Interviewer: The target is antibiotic biosynthesis monooxygenase from the Pseudomonas syringae group.

Target sequence: MNTQVKPIVLIAVLKARPGKEAALKEALLTLVEPSRSEPGNIEYVLFEKSDEAGTFYMRECFEHQAALDAHVATAHYQQFSAAAGELLATPPQLIFLDQVSH

Starting nanobody sequence: EVQLVESGGGVVQPGRSLRLSCAASGFTISDYSMHWVRQAPGKGLEWIGNINPGGSTNYNPSLKSLVTISRDDSTNTLYLQMNSLRAEDTAIYYCARQPPKYSDSGGIIFLMDSWGKGTLVTVSS

A model of the two together, with the target as the first chain:
């Protein structure tokens, strides 16, 4: 019945180290437009938690696993990943989701 | 529920060895690429290495001679053996799980979908 390859939907949660909030925000913003330009990207939207400056959520959607793998391989993702470990207060959290409303 | 629980941390003297454990539940550890990552006080995250489902390992080149990663599939447990510990090895040590579809995971922190709470290792005389 359902023959479509399921999109990959996730939310990444990122918390900046004290004093690194602006640097993390800028790094994440730099990632947005290049990620949206990837052929398999469906959605890439950055949020900052309203009551906790320096805590960010990236809502991401990719057509399929191969699109997510390609995203990870891009120069813009690699550049972000190389710098981001220095900016985080804790390990990032990735929350993979299944859509239940249609 | 997927859980990762690190243990074996504590205060150790310089020059000694220490083995950390990461007990996994809610999944089969040999189906995933499993990673160790550490964070020294006031510093960023530093990738240590991984073990892939087939058992191959990769290491951060700066740490390669000091660490060994292994896995016991019968107990669903990941290990980090650390030798010749130095004060700069003082850190919180995390284990992390990489989703099985990622083919290149050498140190990419943003591929991990689950992290333990960490175990503190303090290297002090």
């Amino acid at each position: 019945m359902n023959t479509q390859v399921k999109p990959i939907v996730l939310i990444a949660v990122l918390k900046a180290r004290p004093g690194k909030e602006a640097a993390l925000k800028e790094a994440l913003l730099t990632l947005v437009e290049p990620s949206r330009s990837e052929p398999g990207n469906i959605e890439y939207v950055l949020f900052e938690k309203s009551d906790e400056a320096g805590t960010f959520y990236m809502r991401e959607c990719f057509e399929h696993q191969a699109a997510l793998d390609a995203h990870v391989a891009t120069a813009h993702y690699q550049q972000f990943s190389a710098a981001a470990g220095e900016l985080l207060a804790t390990p990032p959290q990735l929350i993979f989701l299944d859509q239940v409303s249609h | 529920e997927v859980q990762l629980v690190e243990s074996g941390g504590g205060v150790v003297q310089p020059g000694r060895s220490l083995r950390l454990s990461c007990a996994a539940s809610g999944f089969t550890i040999s189906d995933y690429s499993m990673h160790w990552v550490r964070q020294a006080p006031g510093k960023g995250l530093e990738w240590i290495g991984n073990i892939n489902p087939g058992g191959s390992t990769n290491y951060n080149p700066s740490l390669k001679s000091l660490v060994t990663i292994s896995r016991d599939d019968s107990t669903n447990t990941l290990y980090l053996q650390m030798n010749s510990l130095r004060a700069e090895d003082t850190a919180i040590y995390y284990c992390a799980r990489q989703p099985p579809k990622y083919s290149d995971s050498g140190g990419i922190i943003f591929l991990m979908d689950s992290w333990g709470k960490g175990t503190l290792v303090t290297v002090s005389s």

Designer: All structures and binding outcomes here are computed, not measured.

Interviewer: The first round is Lys101Asn in the binder's CDR3 loop, numbering each chain sequentially. The lysine only grazes target Gln65 and Asp69. By your best estimate, does this strengthen, weaken or preserve binding?

Designer: Preserves it, by this estimate. Asn101 still grazes target Asp69, so the lysine's charge probably contributes little. The starting design remains the incumbent, our best so far.

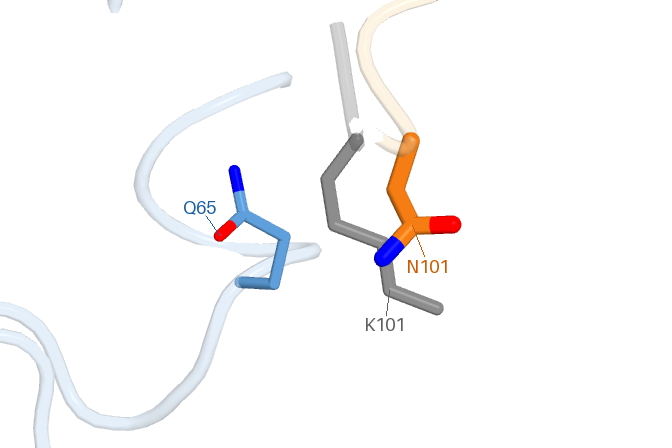
Lys101Asn beside target Gln65, with the old side chain gray, the new one orange and the target residue blue. These views use one predicted model apiece and draw its polar contacts as dashes; only those that persist from model to model count as bonds in the text.

Interviewer: Next come Lys101Thr, Leu111Lys and Met112Trp. Lys101 skims target Gln65 and Asp69, Leu111 rests on target Val72, and Met112 has no steady contact. How does that look for binding?

Designer: Very poor; predicted binding deteriorates sharply, and no reliable pose emerges. Putting a charge at a hydrophobic contact could be costly, but the other replacements may share the blame.

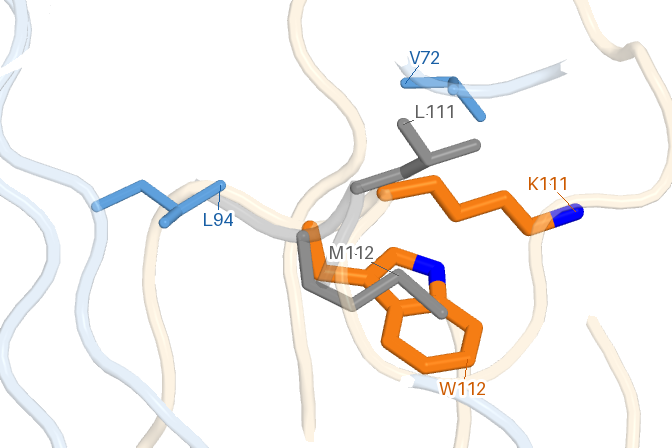
Leu111Lys and Met112Trp with target Val72 and Leu94.

Interviewer: Now Tyr102Gln and Phe110Leu. Tyr102 brushes target Asp69, while Phe110 sits among target Leu14, Tyr77, Phe80, Ala84, Leu88 and Pro92, its backbone hydrogen-bonded to Tyr77. Is this a worse binder than the incumbent?

Designer: No, it is predicted to bind about the same, so the incumbent stays. Gln102 meets target Val72. Leu110 gives up target Leu14 and Leu88 but adds packing and a backbone hydrogen bond with Ser81. This hydrophobic patch apparently doesn't require a ring.

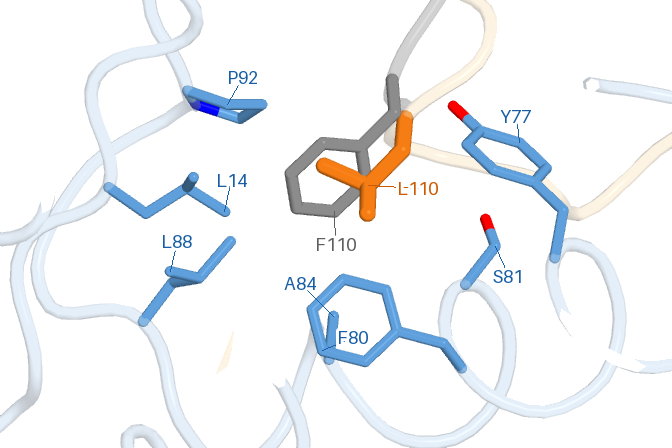
Phe110Leu among target Leu14, Tyr77, Phe80, Ser81, Ala84, Leu88 and Pro92.

Interviewer: Take Tyr102Phe, Phe110Tyr and Leu111Lys, where the old residues touch the target at Asp69, that hydrophobic patch and Val72, respectively. Would I regret ordering it?

Designer: Probably; predicted binding gets worse, with no dependable placement on the target. Both variants carrying Lys111 lose, which casts suspicion on that charge, though a hydroxyl at 110 might also suit its oily surroundings poorly.

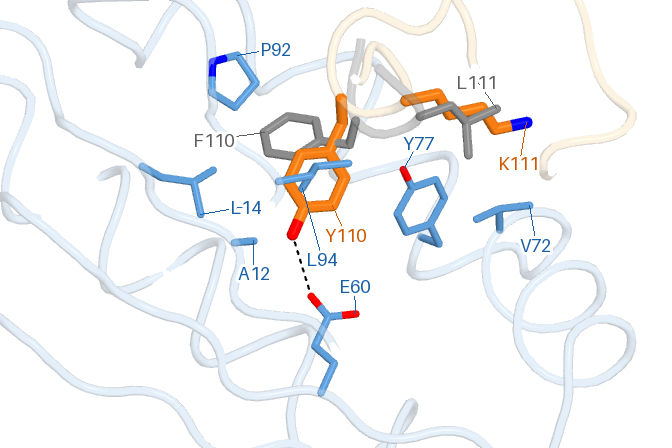
Phe110Tyr and Leu111Lys near target Leu14, Glu60, Val72, Tyr77 and Pro92.

Interviewer: Tyr102His and Met112Ile replace a residue just touching target Asp69 and one without a steady partner. Do they make the association less stable?

Designer: Yes, the modelled association becomes less stable. The pose is uncertain, and the sparse original contacts don't explain the loss.

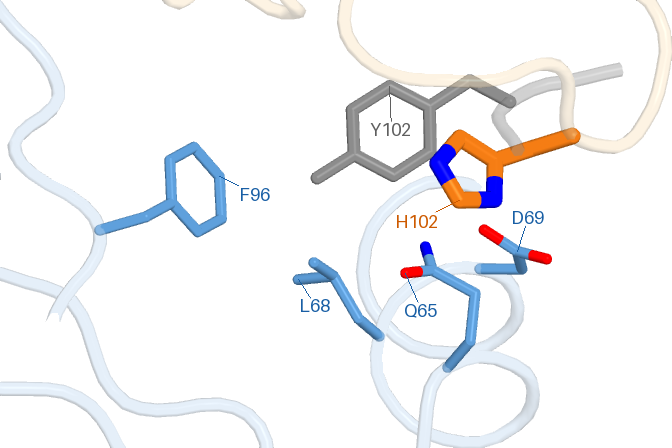
Tyr102His laid onto the earlier design's pose, near target Gln65, Leu68, Asp69 and Phe96.

Interviewer: Consider Lys101Asn, Tyr102Phe and Leu111Ile. The first two positions lightly touch target Asp69, and Leu111 leans on target Val72. Does this give better affinity than the incumbent has?

Designer: No, about equal predicted affinity, so nothing carries forward. Phe102 now lies against target Val72 and Ile111 against target Tyr77. Keeping 111 hydrophobic seems tolerable.

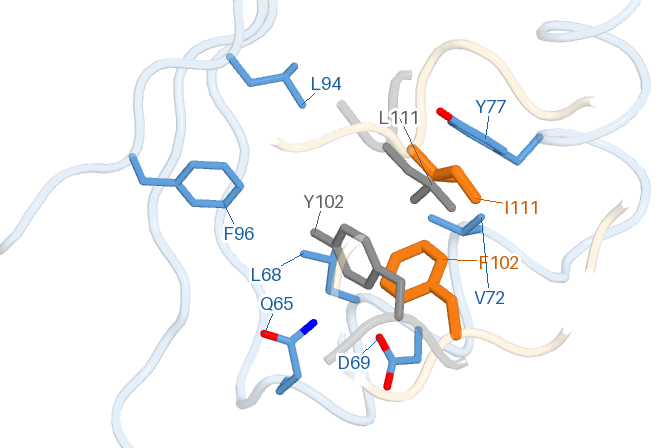
Tyr102Phe and Leu111Ile with target Leu68, Asp69, Val72 and Tyr77.

Interviewer: This round combines Lys101Glu, Tyr102Asn and Ile109Val. Lys101 and Tyr102 graze target Asp69, and Ile109 contacts target Pro92. Do you estimate stronger, weaker or preserved binding?

Designer: Much weaker, by this estimate, and without a trustworthy pose. Glu101 might repel target Asp69, and the shorter valine might lose packing, but neither effect is isolated.

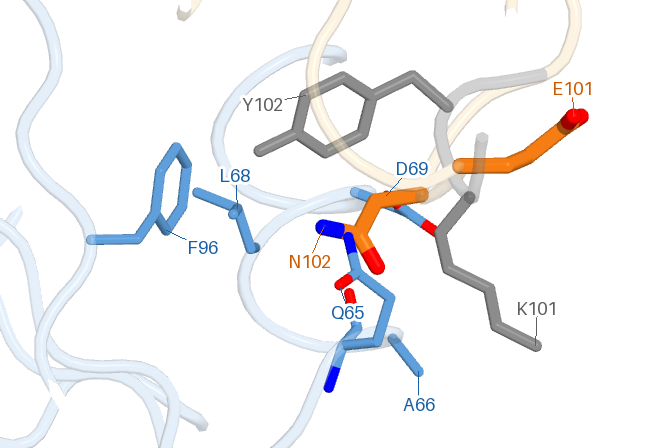
Tyr102Asn and Lys101Glu laid onto the earlier design's pose, near target Gln65, Leu68 and Asp69.

Interviewer: Now Pro99Leu, Phe110Leu and Leu111Tyr. Pro99 has no steady contact, Phe110 occupies the patch around target Phe80, and Leu111 touches target Val72. How does this look?

Designer: Promising: predicted binding improves, and all three enter the new incumbent. Leu99 reaches target Phe96, Leu110 stays on its patch, and Tyr111 spreads across target Leu68, Val72 and Tyr77. Since Phe110Leu also appears in a neutral round, the added hydrophobic coverage from 99 and 111 is the likelier cause, though I can't divide the credit.

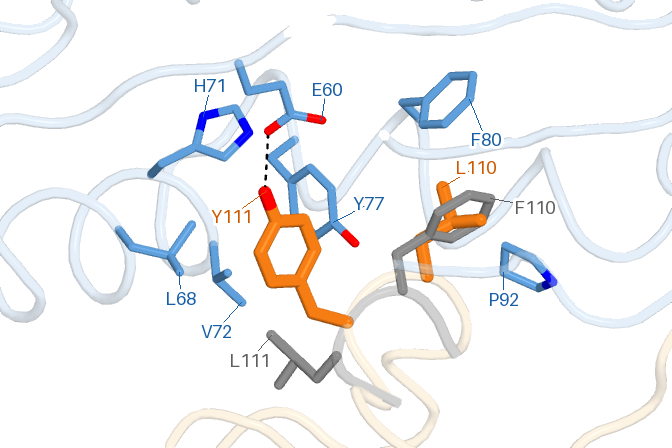
Phe110Leu and Leu111Tyr with target Glu60, Leu68, His71, Val72, Tyr77 and Phe80.

Interviewer: In that incumbent, Pro100 lies against target Asp69. Is the binder worse after Pro100His?

Designer: No, it is expected to bind about the same. His100 contacts target Gln65 instead, plausibly an even trade along the helix. Proline stays.

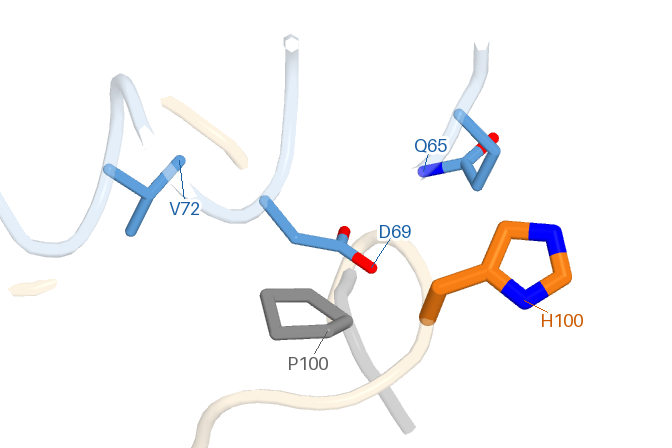
Pro100His beside target Gln65, Asp69 and Val72.

Interviewer: Tyr111Trp replaces the ring covering target Leu68, Val72 and Tyr77. Is that an order I'd regret?

Designer: Probably; computed binding gets far worse, and the binder finds no convincing position. Tryptophan is bulkier and lacks the hydroxyl, so the site may need tyrosine's particular shape and polarity.

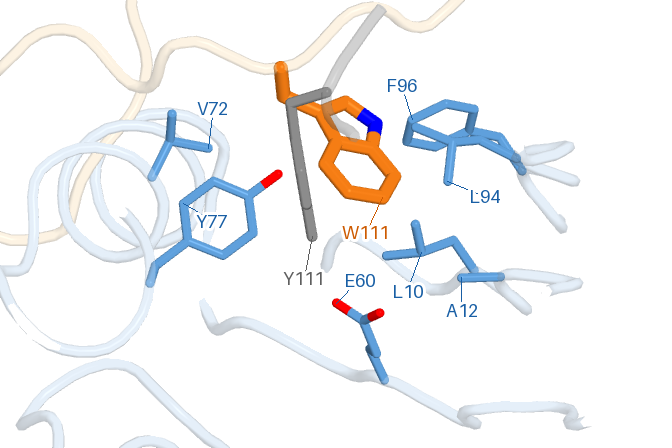
Tyr111Trp laid onto the earlier design's pose, near target Leu10, Glu60, Val72 and Tyr77.

Interviewer: Leu99 rests on target Phe96. Does Leu99Phe destabilize the association?

Designer: Yes, it is predicted to be less stable. Phe99 settles against target Leu68 and leaves Phe96. A flat, rigid ring may fit here less well than branched leucine.

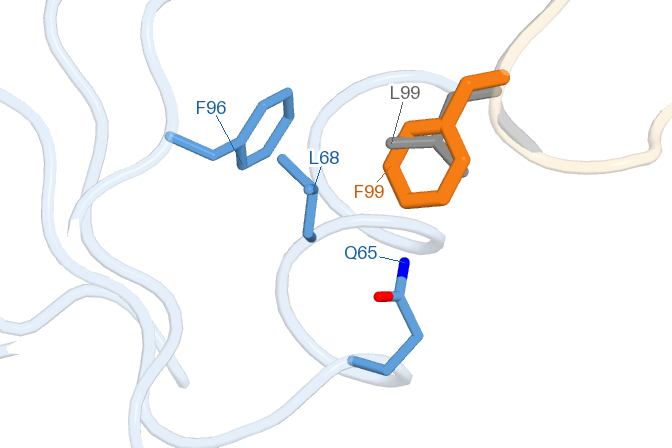
Leu99Phe with target Gln65, Leu68 and Phe96.

Interviewer: Ile108 makes only glancing contact with target Gln78 and Ser81. Does Ile108Pro give better affinity than the incumbent has?

Designer: Yes, better predicted affinity, and it becomes the incumbent. Pro108 nestles against target Ala82, and its backbone hydrogen-bonds to target Ser81. Proline restricts backbone motion, which may hold the loop in a shape suited to this helix.

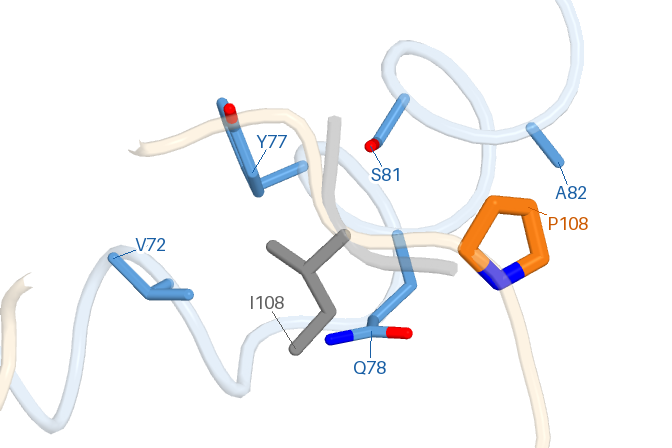
Ile108Pro beside target Tyr77, Gln78, Ser81 and Ala82.

Interviewer: Lys101 now has no steady target contact. What's your estimate for Lys101Arg: does it strengthen, weaken or preserve binding?

Designer: Weakens, by this estimate. Arg101 forms a salt bridge with target Asp69, and binder Ile109 and Leu110 gain packing. But Pro100 loses target Asp69, and Pro108 loses target Ser81 and Ala82. The charge pair may pull the loop away from a better arrangement.

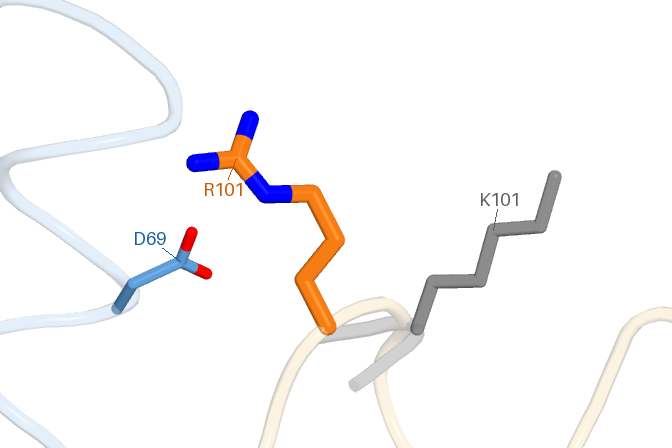
Lys101Arg with target Asp69.

Interviewer: Gln98Ser and Tyr102Asn both replace residues with no lasting target contact in the incumbent. How do they look for binding?

Designer: Promising: modelled binding improves, and both join the incumbent. Neither new residue holds the target steadily, so the effect is probably indirect, through loop shape. Leu99 gains target Leu68, and the backbones of Gly107 and Leu110 hydrogen-bond to target Tyr77. Meanwhile Pro100 loses its packing against target Asp69 and Val72, and Pro108 its bond to target Ser81.

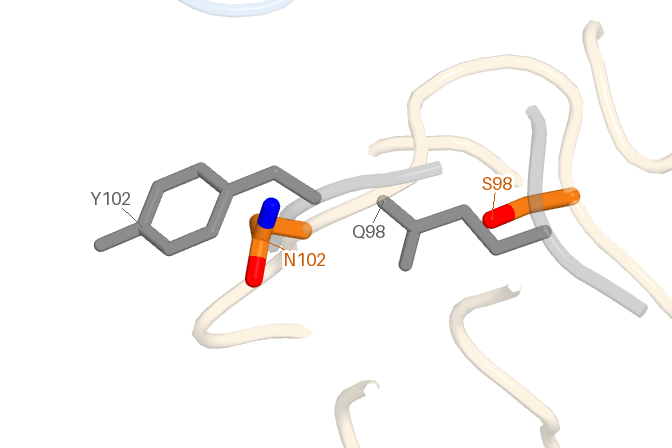
Tyr102Asn and Gln98Ser, with no target residue close enough to be drawn.

Interviewer: Next are Leu99Phe and Tyr111Arg. Leu99 contacts target Gln65, Leu68 and Phe96, with a backbone hydrogen bond to Gln65. Tyr111 now hydrogen-bonds to target Glu60 and His71 besides covering Leu68, Val72 and Tyr77. Is this a worse binder?

Designer: Yes, it is predicted to bind far worse. Phe99 loses target Gln65, and Arg111 keeps only target Val72 and Tyr77, forming no salt bridge with Glu60. Binder Gly107 and Asp113 lose contacts too, although Ile109 and Leu110 gain some. Arginine apparently cannot reproduce the tyrosine's fit, and Phe99 already carries a predicted cost alone.

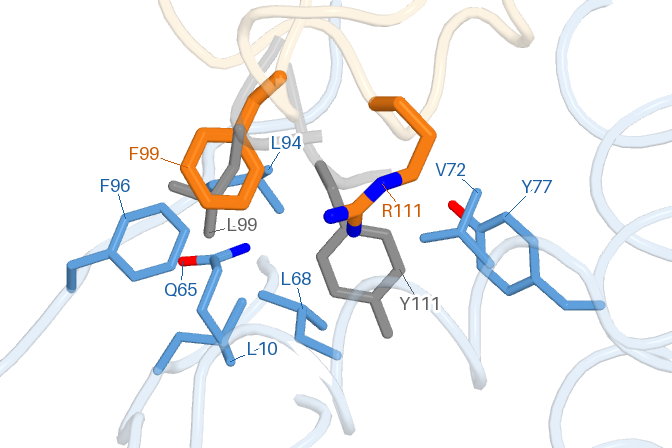
Tyr111Arg and Leu99Phe with target Gln65, Leu68, Val72, Tyr77 and Phe96.

Interviewer: What about Pro100Gly and Leu110Phe? Pro100 skims target Gln65, Asp69 and Val72, while Leu110 sits against target Leu14, Tyr77 and Phe80. Would I regret ordering those?

Designer: Probably; expected binding gets worse. Gly100 just brushes target Gln65. Phe110 touches more of the patch, and binder Pro108, Ile109 and Trp115 add contacts. Yet the backbone bonds from 107 and 110 to target Tyr77 vanish, as does the packing of binder Leu45 on target Gly85. Glycine may loosen the loop, or the larger ring may displace it.

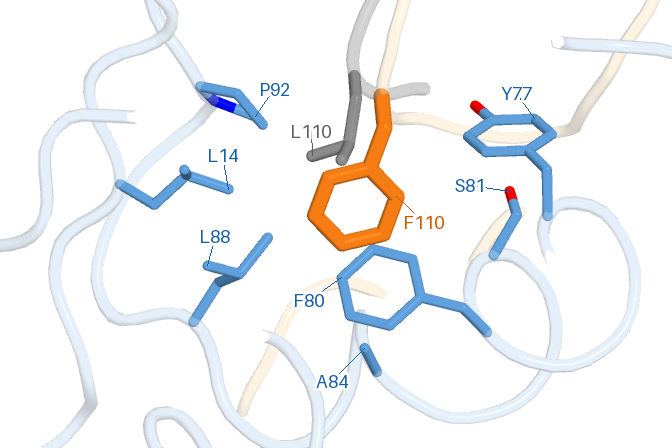
Leu110Phe among target Leu14, Tyr77, Phe80, Ala84, Leu88 and Pro92.

Interviewer: Now Leu99Asn, Leu110Ile and Tyr111Ile. On the target, Leu99 holds Gln65, Leu68 and Phe96, Leu110 the Phe80 patch, and Tyr111 the site around Glu60 and His71. Is the association less stable?

Designer: Yes, far less stable in the prediction, and the pose shifts. Asn99 hydrogen-bonds to target Asp69, Ile110 hardly reaches target Ser81, and Ile111 touches target Tyr77 with a backbone bond to Ser81. Binder Asn102 picks up target Val72, but these contacts seem a poor exchange for the lost hydrophobic packing and tyrosine hydrogen bonds.

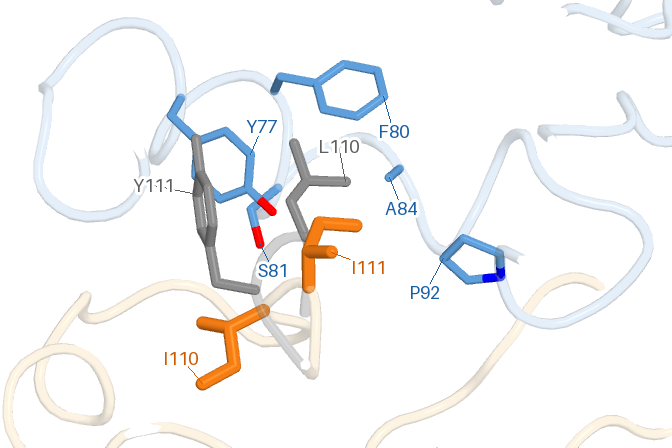
Tyr111Ile and Leu110Ile near target Tyr77, Phe80 and Ser81, with the old binder laid onto the new pose.

Interviewer: Tyr111Ser alone replaces the side chain that bonds to target Glu60 and His71 and covers Leu68, Val72 and Tyr77. Does it improve on the incumbent's affinity?

Designer: No, predicted affinity is much poorer. Ser111 merely grazes target Val72, Tyr77 and Ser81. Leu99 also loses target Phe96, and Gly107 its bond to target Tyr77. A hydroxyl seems of little use without the ring that fills the space and carries it to its partners.

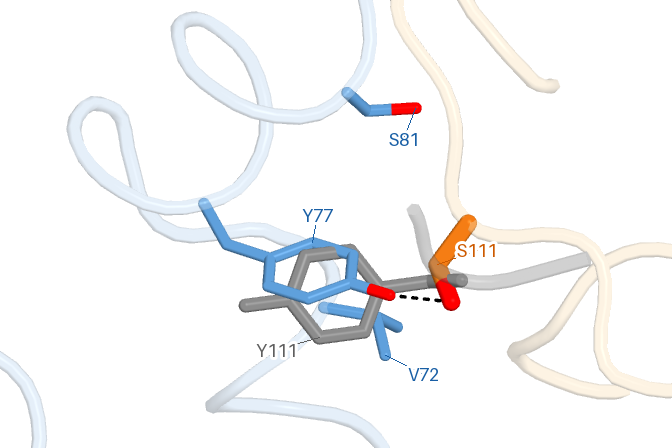
Tyr111Ser near target Val72, Tyr77 and Ser81, with the old binder laid onto the new pose.

Interviewer: Take Leu99Ile and Tyr111Ile, with Leu99 spanning target Gln65, Leu68 and Phe96, and Tyr111 reaching target Glu60 and His71. Is binding strengthened, weakened or preserved?

Designer: Greatly weakened, by this estimate. Ile99 retains only target Leu68, Ile111 only target Val72 and Tyr77, and binder Gly107 again loses its hydrogen bond. Hydrophobicity alone appears insufficient without reach and a polar tip at 111.

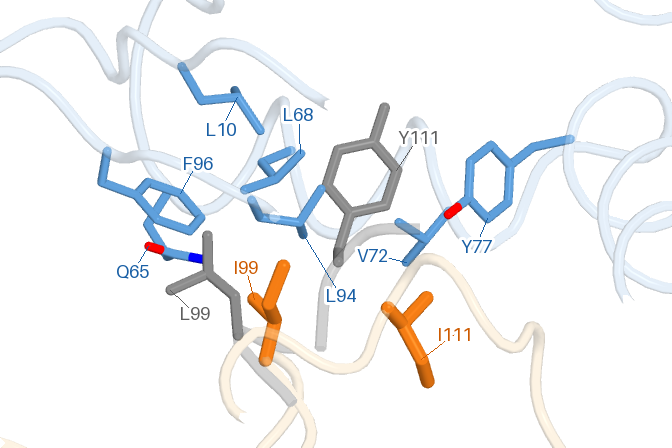
Tyr111Ile and Leu99Ile with target Gln65, Leu68, Val72, Tyr77 and Phe96.

Interviewer: Which design is best overall?

Designer: The incumbent carrying Gln98Ser, Pro99Leu, Tyr102Asn, Ile108Pro, Phe110Leu and Leu111Tyr. It is predicted to bind far better than the start, with a confidently modelled interface.

Its sequence: EVQLVESGGGVVQPGRSLRLSCAASGFTISDYSMHWVRQAPGKGLEWIGNINPGGSTNYNPSLKSLVTISRDDSTNTLYLQMNSLRAEDTAIYYCARSLPKNSDSGGPILYMDSWGKGTLVTVSS

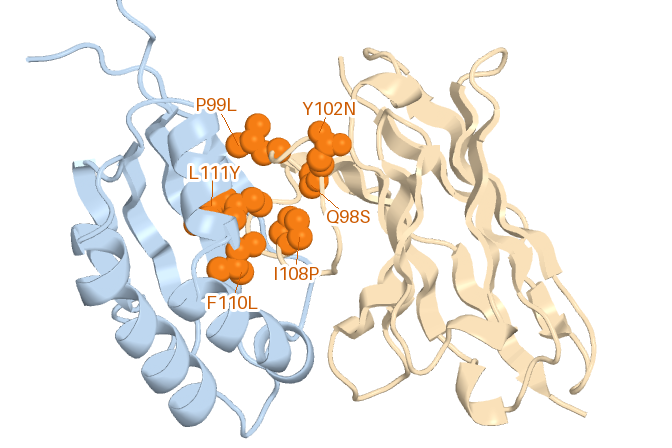
The whole final complex, target pale blue and binder pale orange, with side chains that differ from the start as orange spheres.

Interviewer: So what does this target want from a binder?

Designer: The predictions most clearly favor tyrosine at binder 111, its ring against target Leu68, Val72 and Tyr77 and its hydroxyl within reach of Glu60 and His71. They favor leucine at 99, bridging target Leu68 and Phe96, and a hydrophobic residue at 110, where leucine suffices, against target Leu14, Tyr77 and Phe80. Proline at 108 and the Ser98 and Asn102 pair probably help by shaping the loop, whose backbone bonds to target Tyr77.

The binder's framework contributes too, though no round varies it. Leu45, Tyr94 and Trp115 gather around target Pro91, while Gln39, Gly42 and Leu45 hydrogen-bond to target Ala89, Arg17 and Gly85, respectively.

The predictions disfavor exchanging Tyr111 for tryptophan or serine, and every combination putting a charge there loses. They also disfavor phenylalanine at 99, arginine at 101, and glycine at 100 paired with phenylalanine at 110. A new salt bridge or broader packing appears not to pay when it costs the loop its backbone hydrogen bonds.